Client: The target is a polyketide cyclase/dehydrase/lipid transport protein from Edaphobacter modestus, possibly only one domain of it. The binder is a nanobody, numbered sequentially along its chain.

Target sequence: MIRRTCAVLLAAAIFGMNGHAQVPTHQGLTFNGDGALRNNQIHWPKGFEPEQADLFAHNEIDIRAGCETAFSNLVDAEAWPSWYSNSKDVKVLNTPDHRLRKKARISWETFGFHIESRVWEFESSSRLGWFGDGKDLHAYHTFLLTKAPEGCHVVTEEVVKGPGAIQFREQQPNAMHEGHQLWLTTLRDRSEKH

Starting binder sequence: QVQLQESGGGLVMTGGSLRLSCAVSGRTYVNWIIAWFRQAPGKEREFVSGMNWQDGTTYSADSVKDRFTISRDKTKNTVYLQMNSLKPEDTAVYYCAAGLAFFPSQIPESDRYHYWGQGTQVTVSS

Predicted starting complex, target first:
Amino acid sequence: MIRRTCAVLLAAAIFGMNGHAQVPTHQGLTFNGDGALRNNQIHWPKGFEPEQADLFAHNEIDIRAGCETAFSNLVDAEAWPSWYSNSKDVKVLNTPDHRLRKKARISWETFGFHIESRVWEFESSSRLGWFGDGKDLHAYHTFLLTKAPEGCHVVTEEVVKGPGAIQFREQQPNAMHEGHQLWLTTLRDRSEKH
Amino acid sequence: QVQLQESGGGLVMTGGSLRLSCAVSGRTYVNWIIAWFRQAPGKEREFVSGMNWQDGTTYSADSVKDRFTISRDKTKNTVYLQMNSLKPEDTAVYYCAAGLAFFPSQIPESDRYHYWGQGTQVTVSS
């Protein structure tokens, strides 16, 4: 059994104050001001616009591989745990080849939460977006892939709403940004080797 | 991208002490855990001790918590494992690993760690 050696912080009810992104909670507070970096080409479903987010992240990366390669790795969701360590038990429930496409449903675990997802936007090699539902939270997560001179530029953004999103943000304000940056880094590494 | 390099392994007598070092380079995250795992011949890799890189919170397996201490030197970007009162059953290859963990139950799970060092041998003789 693992024992924690750190005292439990009693500051859970105390909001942090500092110079980093202490914007109003309903403006999509993120690590390093992610809200200001949002991409204008992303299509947000009604009710999931970033202005309504309780938690928002923006991440991006350049990949020296074609967008079709990066996209292929994203739609092969049952393989995510083999290269993206913040994903577990990924099941694609309703497609014959267990790959993502429009209306695909995904049952999986990320950040320690069980999430049920449904693909809403699917444009091969360019756009992939899905709703996600977990305990007291509802999200829309999207990837935008754009051809770049030496490969593919990938943006991923996520809007999360609800009491679970607020609690996650307050307890772990950097987690979504950091987890998604790991996702993009590992996507790059996998895509550049194939 | 993170790179990890272990050093400080070797041969030591039962009851002796050894300090392992893990030099950390590359990107750092607030939720980054740097941990030591070990693997003896014919056994599965097991968690030894870990530390949140930014805030210094430590975690140790019960089997070593009274004998091993994890620490860091932020100016040298190095994590240390001080191993005291060594026993023959501590003989293993010790690996430094880095990964993201958001809850304590995730800390010992080796599949949470994306980056691994090459390992350093520790041999405890009678």

How does the starting design sit?

Consultant: All of this is computed, not measured: models generated the interfaces, and the binding effects were predicted from them. In the starting model, CDR1 and CDR3 lie against the target's C-terminal helix and nearby loops. Binder Tyr29, Val30 and Asn31 meet the target's Asn174 and Glu178. Leu100 packs against the target's Glu178 and Leu182, while Phe102 reaches its Phe111, Gln172 and Ala175. CDR2 and adjoining framework residues touch the target's N-terminal tail. Each variant below is built on the parent sequence, meaning the best design so far.

Client: Take Y29F and V30D in CDR1. Tyr29 packs against the target's Glu178; Val30 packs on its Asn174 and gives a backbone hydrogen bond to Glu178. How does this variant compare with the parent sequence?

Consultant: It is predicted to bind comparably, so the parent sequence stays. Phe29 loses steady contact and Asp30 only grazes the target's Glu178, but Asn31 now packs on Glu178 and Trp32 on Leu182. Those new contacts may offset the losses, including several at the target's N-terminal tail.

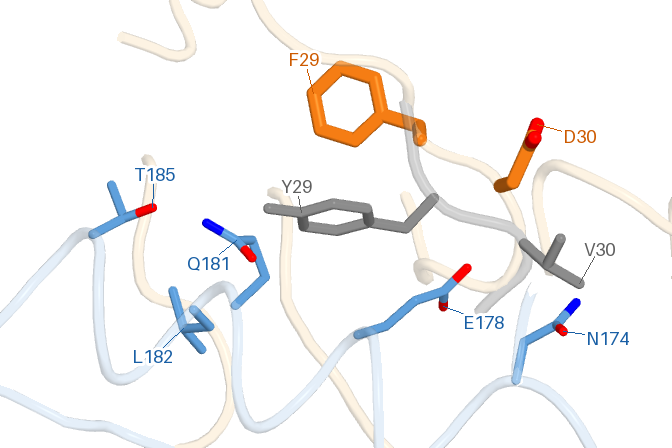
Y29F and V30D near target residues Asn174, Glu178 and Leu182, with old side chains gray, new ones orange and target residues blue. Only one of the repeated predictions is pictured each time, with dashes for its possible hydrogen bonds; only those that persist from model to model count as bonds in the text.

Client: In CDR3, F102V and F103Y. Phe102 packs on the target's Phe111, Gln172 and Ala175, with a backbone hydrogen bond to Gln172; Phe103 lightly meets Phe111 and Gly112. Gain, loss or no change?

Consultant: A large predicted loss; the parent sequence stands. The model finds no reliable placement for this variant, so its new contacts can't be read. A likely factor is that valine lacks the aromatic ring that phenylalanine sets against the target's Phe111, though the two substitutions are not separated.

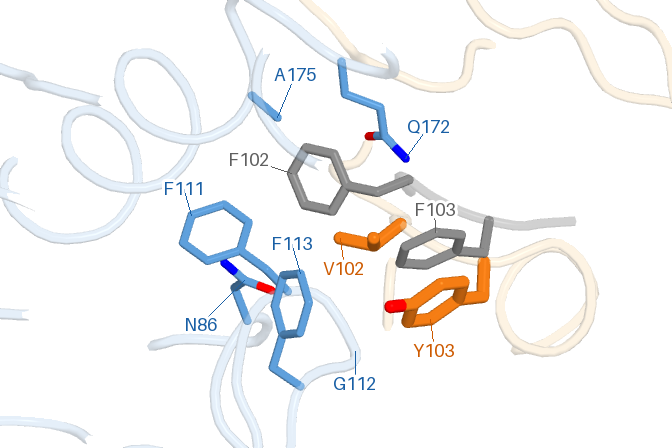
F102V and F103Y near target residues Phe111, Gly112, Gln172 and Ala175.

Client: R27F and N31Y, both in CDR1. Arg27 brushes the target's Gln181. Asn31 hydrogen-bonds to Glu178, and its backbone does too. Does the pair leave affinity intact?

Consultant: No, affinity is expected to drop, and the parent sequence is kept. The pose is too uncertain to show what replaces the old contacts. Tyrosine is much bulkier than asparagine, which may disturb a close polar contact, but R27F could share the blame.

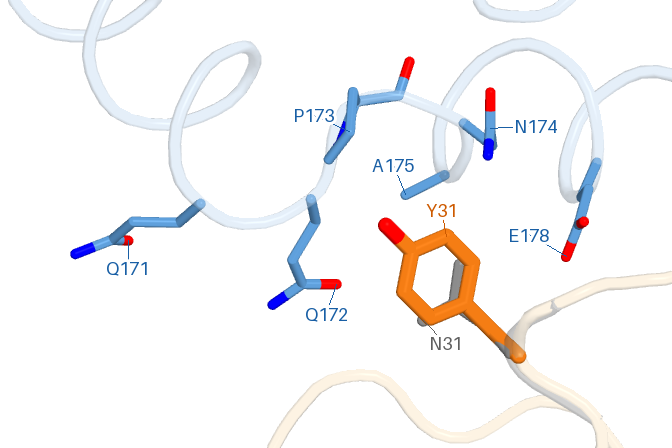
N31Y near target residues Gln172, Asn174, Ala175 and Glu178.

Client: Y29N and V30Q in CDR1, with T58Y in CDR2. Tyr29 packs on the target's Glu178, Val30 touches Asn174 and Glu178, and Thr58 pairs backbone to backbone with the target's Thr5. Does this strengthen the hold?

Consultant: No, binding is predicted to get much weaker, and the parent sequence is unchanged. No trustworthy arrangement emerges to compare. Y29N removes an aromatic ring from the Glu178 contact, a plausible cost, but three changes came together.

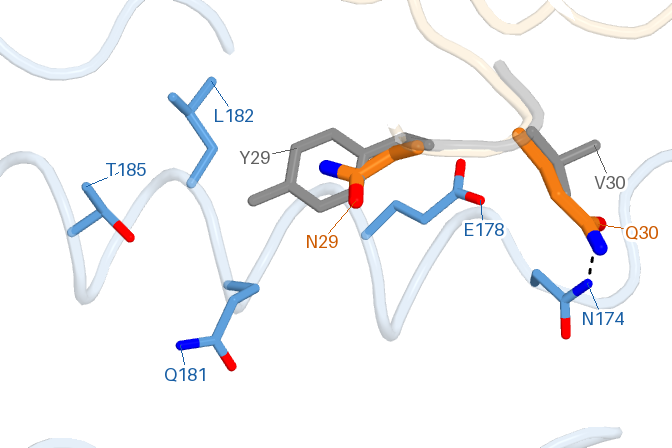
Y29N and V30Q near target residues Asn174, Glu178 and Gln181.

Client: Y29F and N31M in CDR1, plus P108I in CDR3. Tyr29 packs on the target's Glu178, Asn31 hydrogen-bonds to that same residue, and Pro108 packs on the target's Ile2. Does recognition improve?

Consultant: No, the prediction is that recognition worsens, so this variant is set aside. Its interface is not modelled with confidence. Methionine cannot replace the hydrogen bond from asparagine's side chain, which may matter beside a charged glutamate.

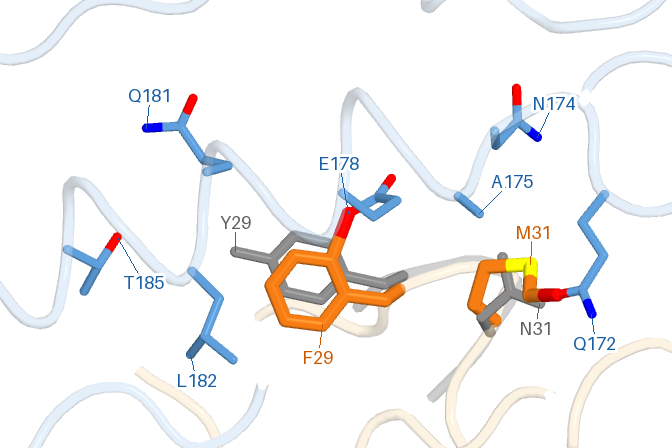
Y29F and N31M near target residues Gln172, Asn174, Ala175 and Glu178.

Client: Y29H in CDR1, with F103W and R112N in CDR3. Tyr29 packs on the target's Glu178, Phe103 skims Phe111 and Gly112, and Arg112 lies lightly against the target's Ser85, Asn86 and Glu109. What affinity change is expected?

Consultant: A large decrease; the parent sequence holds. The new side chains have no dependable positions. R112N removes a positive charge near the target's acidic Glu109, one possible reason, though the other two changes may contribute.

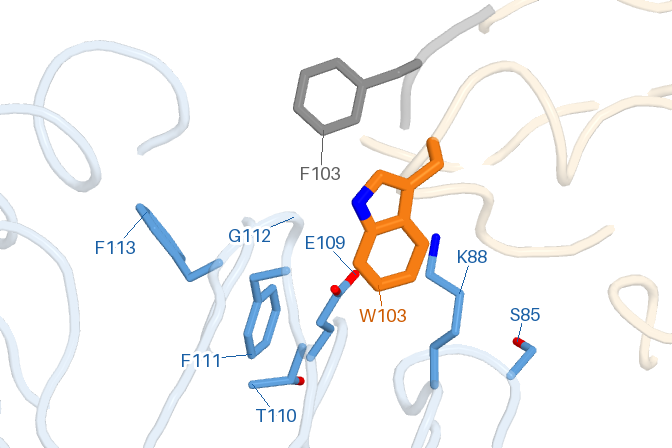
F103W near target residues Ser85, Lys88, Glu109, Phe111 and Gly112.

Client: V30I, T58N, L100G and F102M. Val30 touches the target's Asn174 and Glu178, and Thr58 pairs with the backbone of Thr5. Leu100 packs on Glu178 and Leu182, and Phe102 on Phe111, Gln172 and Ala175. How does it compare with the parent sequence?

Consultant: It is predicted to bind far worse and is not carried forward. The modelling gives no firm view of the altered interface. L100G strips away a nonpolar side chain and F102M an aromatic one, so lost packing is a reasonable suspicion, without a way to divide the blame.

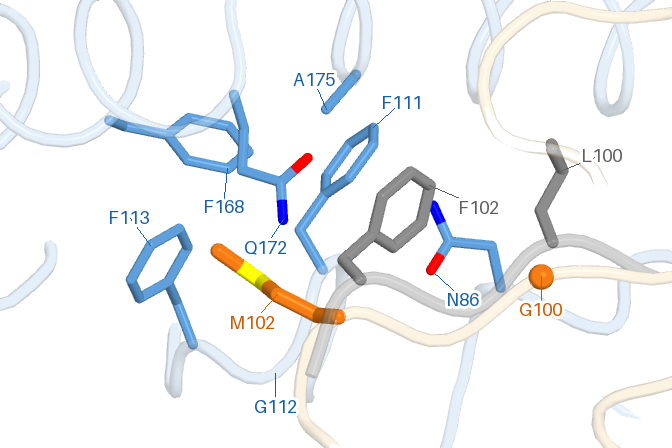
F102M and L100G near target residues Asn86, Phe111, Phe168, Gln172 and Ala175, with the variant laid onto the earlier design's pose.

Client: V30D in CDR1, Q54K in CDR2 and I107V in CDR3. Val30 packs on the target's Asn174 and gives Glu178 a backbone hydrogen bond. Gln54 and Ile107 have no steady contact. Gain, loss or no change?

Consultant: A large predicted gain, and all three substitutions enter the parent sequence. Asp30 hydrogen-bonds to the target's Asn174 and keeps the backbone bond to Glu178, despite two like charges sitting close. Elsewhere, Asn31 bonds to the target's Gln172, Phe103 packs on Phe168 and Arg112 bonds to Asn86, while some contacts with the N-terminal tail disappear. The added polar contacts may help, but no single substitution can claim the gain.

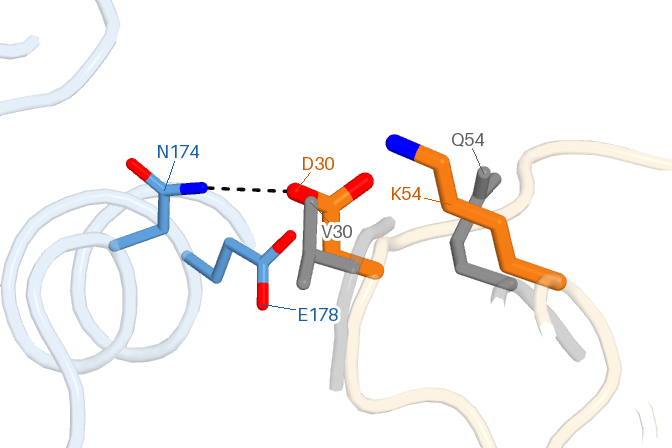
V30D and Q54K near target residues Asn174 and Glu178.

Client: On that new parent sequence, I33V in CDR1 and A101I in CDR3. Neither original residue steadily touches the target. Does affinity stay intact?

Consultant: Yes, it is predicted to stay about the same, so the parent sequence is not replaced. Val33 and Ile101 also make no steady contact. Phe102 gains packing on the target's Asn86, while Arg112 loses its hydrogen bond there and comes near the like-charged Lys88. Swapping nonpolar residues away from the target plausibly costs little.

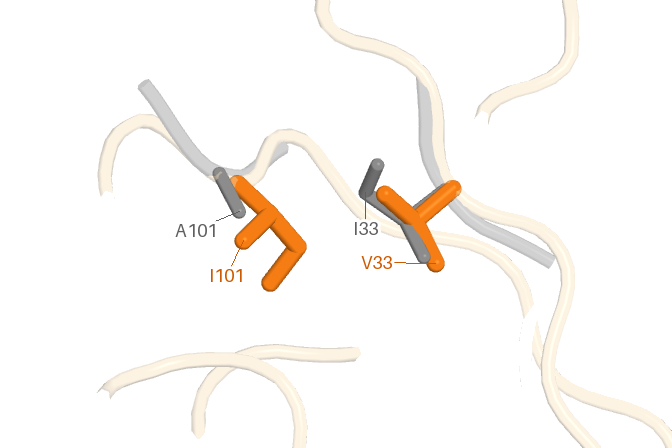
I33V and A101I, with no target residue close enough to be drawn.

Client: The same I33V and A101I, now with D55K in CDR2 and F103M in CDR3. Ile33, Asp55 and Ala101 lack steady contacts; Phe103 packs on the target's Phe168. Does this strengthen the hold?

Consultant: Yes, binding is predicted to strengthen, and all four join the parent sequence. Since I33V and A101I alone change little, the gain seems to need D55K, F103M or both. The contacts don't settle which: Lys55 touches nothing steadily, and Met103 gives up Phe168 for a light touch on Gly112. Binder Glu109 does gain a salt bridge with the target's Lys88, a favorable pairing of opposite charges.

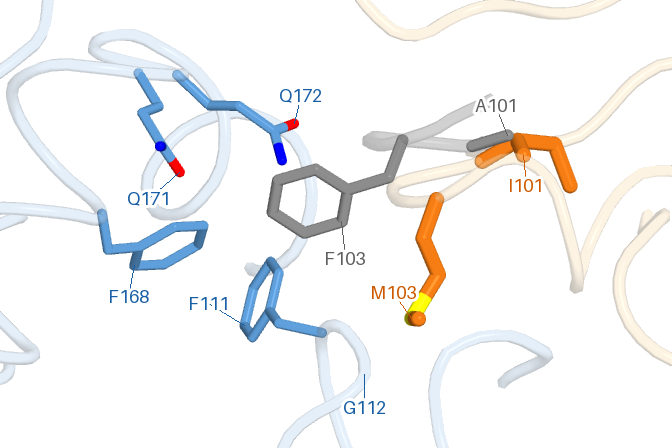
F103M and A101I near target residues Phe111, Gly112, Phe168 and Gln172.

Client: D30T and N31S in CDR1, K55G in CDR2 and I101A in CDR3. Asp30 bonds to the target's Asn174 and, through its backbone, to Glu178. Asn31 also hydrogen-bonds to Glu178. Lys55 and Ile101 have no steady contact. Does recognition improve?

Consultant: No, recognition is predicted to worsen, and the parent sequence remains. Thr30 and Ser31 keep hydrogen bonds to the helix, and Thr30 even relieves the like charge near Glu178. Yet Leu100 loses its packing on the target's Glu178 and Leu182, shifting to Asn86, which Phe102 leaves. That lost nonpolar packing may outweigh the polar contacts that survive.

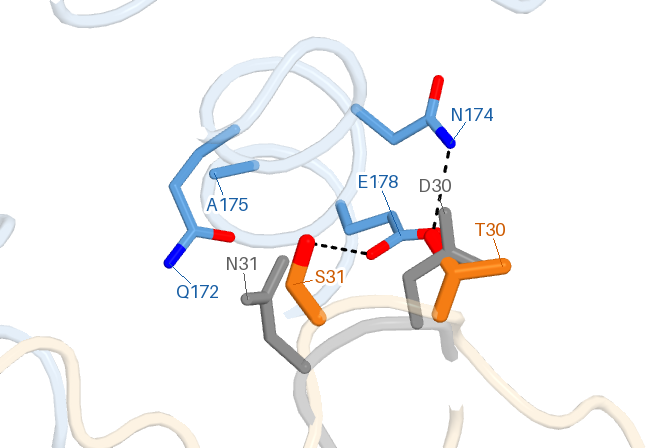
D30T and N31S near target residues Gln172, Asn174, Ala175 and Glu178.

Client: Y29F and W32L in CDR1. Tyr29 packs on the target's Glu178; Trp32 makes no steady contact. What affinity change is expected?

Consultant: An increase, and both substitutions enter the parent sequence. Phe29 still packs on the target's Glu178, and Leu32 remains without steady contact. Met103 now packs on Gly112 and His114 on Leu182. Phenylalanine keeps the ring without tyrosine's hydroxyl, which seems dispensable here, but the share owed to W32L is unknown.

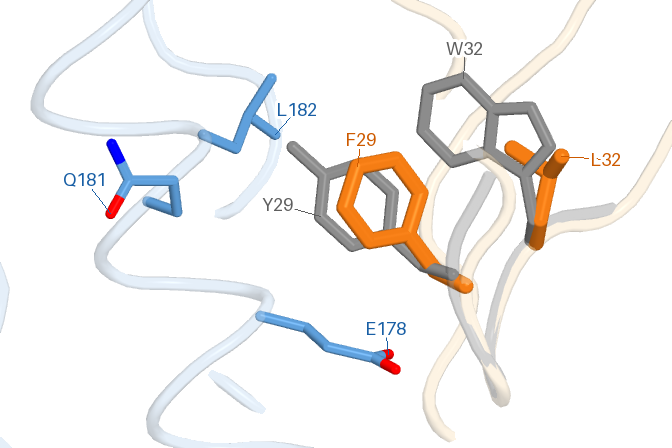
Y29F and W32L near target residues Glu178, Gln181 and Leu182.

Client: F29L, L100F, F102I and Y113T. Phe29 packs on the target's Glu178, and Leu100 on Glu178 and Leu182. Phe102 packs on Asn86, Phe111 and Ala175, with a backbone bond to Gln172. Tyr113 grazes Ser85. How does it compare with the parent sequence?

Consultant: Much weaker binding is predicted, so nothing is carried forward. The variant's contacts cannot be assigned with confidence. Both F29L and F102I give up aromatic rings at the interface, a likely handicap, though L100F and Y113T are tied up in the same result.

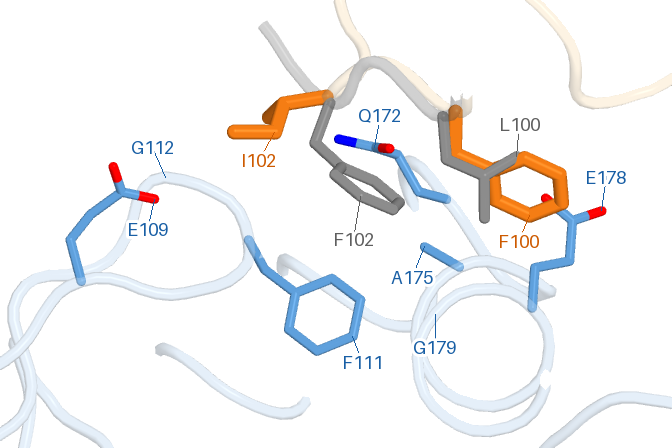
L100F and F102I near target residues Phe111, Gln172, Ala175 and Glu178, with the variant laid onto the earlier design's pose.

Client: F29S in CDR1, with L100R and E109N in CDR3. Phe29 and Leu100 both pack on the target's Glu178, Leu100 also on Leu182, and binder Glu109 forms a salt bridge with the target's Lys88. Gain, loss or no change?

Consultant: A large loss by prediction; the parent sequence stays put. The model leaves the new contacts unresolved. E109N removes the negative charge that pairs with the target's Lys88, which may hurt, but the loss belongs to the set as a whole.

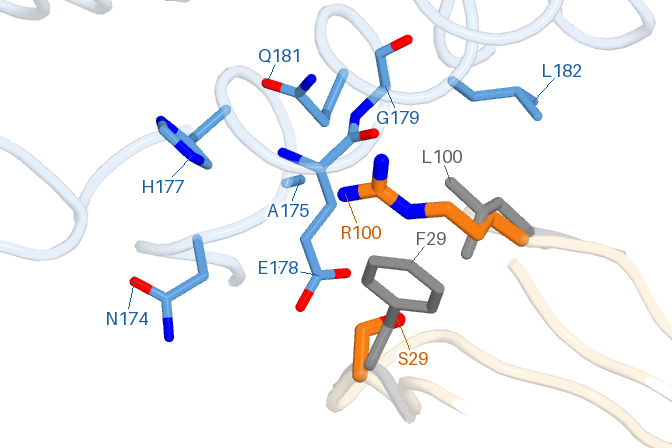
F29S and L100R near target residues Asn174, Glu178, Gln181 and Leu182, with the variant laid onto the earlier design's pose.

Client: F29D, D30F, K55T and M103L. Phe29 packs on the target's Glu178, and Asp30 bonds to Asn174 and Glu178. Lys55 has no steady contact, and Met103 packs on Gly112. Does affinity stay intact?

Consultant: No, it is expected to drop sharply, and the parent sequence is retained. Asp29 barely meets the target's Glu178, Phe30 packs on Gln181 instead of bonding to Asn174, and Leu103 only skims Gly112. Leu100 also loses Glu178. Lys54 gains a salt bridge with Glu178, evidently not enough to compensate. An acid at position 29 facing another acid is a plausible part of the problem.

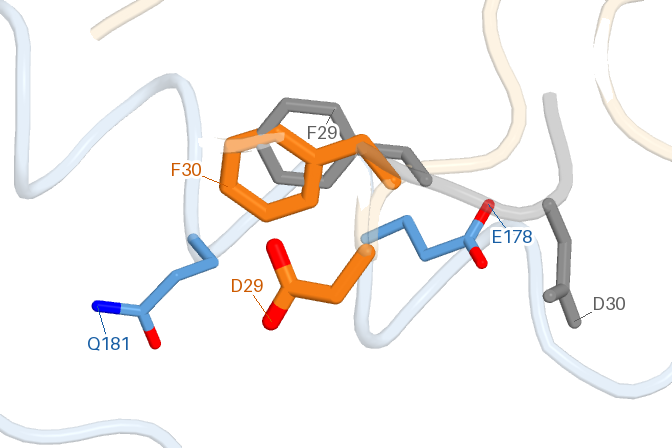
F29D and D30F near target residues Glu178 and Gln181, with the old binder laid onto the new pose.

Client: F102W and Y115Q, both in CDR3. Phe102 packs on the target's Asn86, Phe111 and Ala175, with a backbone bond to Gln172. Tyr115 lightly touches Leu182 and Thr185. Does this strengthen the hold?

Consultant: No, binding is predicted to stay roughly where it was, and the parent sequence is kept. Trp102 preserves those contacts, adds packing on the target's Gly179 and hydrogen-bonds to Asn86. Gln115 has no steady contact, and His114 lets go of Thr186. Another large aromatic residue appears to suit position 102, with its extra contacts perhaps offset by those losses.

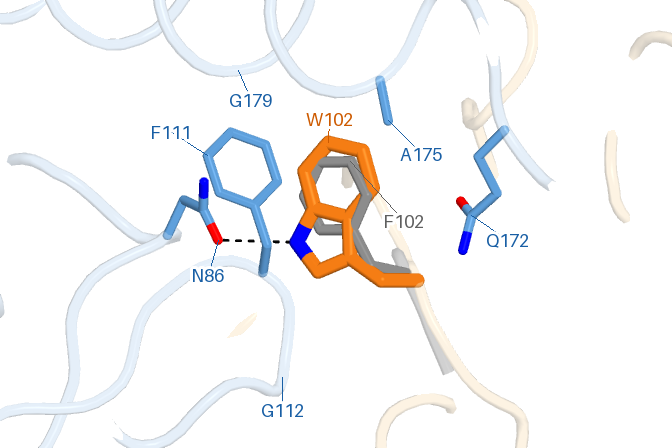
F102W near target residues Asn86, Phe111, Gln172, Ala175 and Gly179.

Client: F29L, D30N, L100E and F102Y. Phe29 packs on the target's Glu178; Asp30 bonds to Asn174 and Glu178. Leu100 packs on Glu178 and Leu182, and Phe102 on Asn86, Phe111 and Ala175. Does recognition improve?

Consultant: No, recognition is predicted to worsen greatly, and the parent sequence is unchanged. No dependable interface is available to inspect. L100E swaps a nonpolar side chain for a negative charge near the target's Glu178, so repulsion may contribute, alongside three other changes.

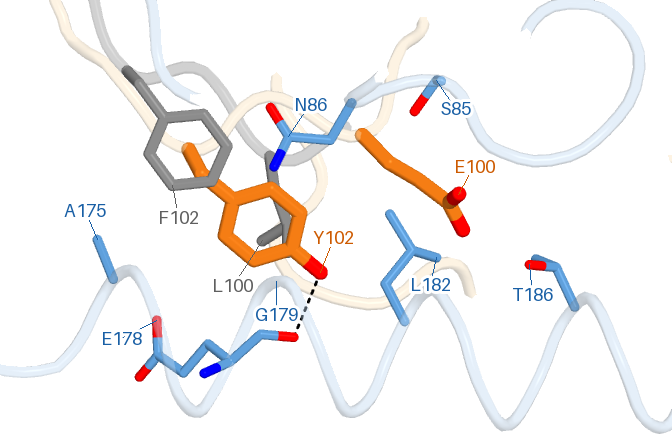
L100E and F102Y near target residues Asn86, Ala175, Glu178 and Leu182.

Client: Which design comes out best overall?

Consultant: The parent sequence that took in Y29F and W32L. Relative to the starting design it also carries V30D, I33V, Q54K, D55K, A101I, F103M and I107V, and its predicted binding is far stronger.

Best binder sequence: QVQLQESGGGLVMTGGSLRLSCAVSGRTFDNLVIAWFRQAPGKEREFVSGMNWKKGTTYSADSVKDRFTISRDKTKNTVYLQMNSLKPEDTAVYYCAAGLIFMPSQVPESDRYHYWGQGTQVTVSS

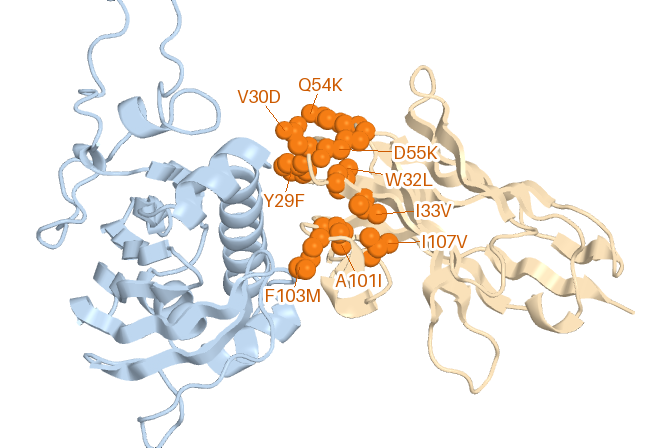
The whole final complex, with the target pale blue, the binder pale orange and the side chains that differ from the start shown as orange spheres.

Client: What does this target want from a binder?

Consultant: The predictions favor CDR1 and CDR3 gripping the C-terminal helix and neighboring loops. At position 29, they favor phenylalanine against the target's Glu178; sets bringing in Asn, His, Leu, Ser or Asp there all fare worse. At 30, aspartate can bond to the target's Asn174, but its value depends on the surrounding sequence, since V30D with Y29F changes little at the start. Asn31 is best left alone: Tyr, Met and Ser all appear in weaker sets, even though Ser keeps its hydrogen bonds.

In CDR3, position 100 favors leucine, a nonpolar side chain between the target's Glu178 and Leu182. Gly, Phe, Arg and Glu all occur in much weaker sets. Position 102 favors a large aromatic residue: Phe and Trp hold up, while sets with Val, Met, Ile or Tyr do not. Methionine at 103 belongs to the best design, but its own contribution is unproven. Keeping binder Glu109 opposite the target's Lys88, and binder Arg112 near the target's Glu109, makes sense on charge, though neither is tested alone.

Avoid stripping nonpolar bulk from 100, losing the ring at 102, or placing an acid at 29 or 100 near the target's Glu178. Contacts with the target's N-terminal tail look less essential, since several vanish in the variant with the first large predicted gain. Because most substitutions arrive in groups, these are preferences to test one at a time, not settled rules.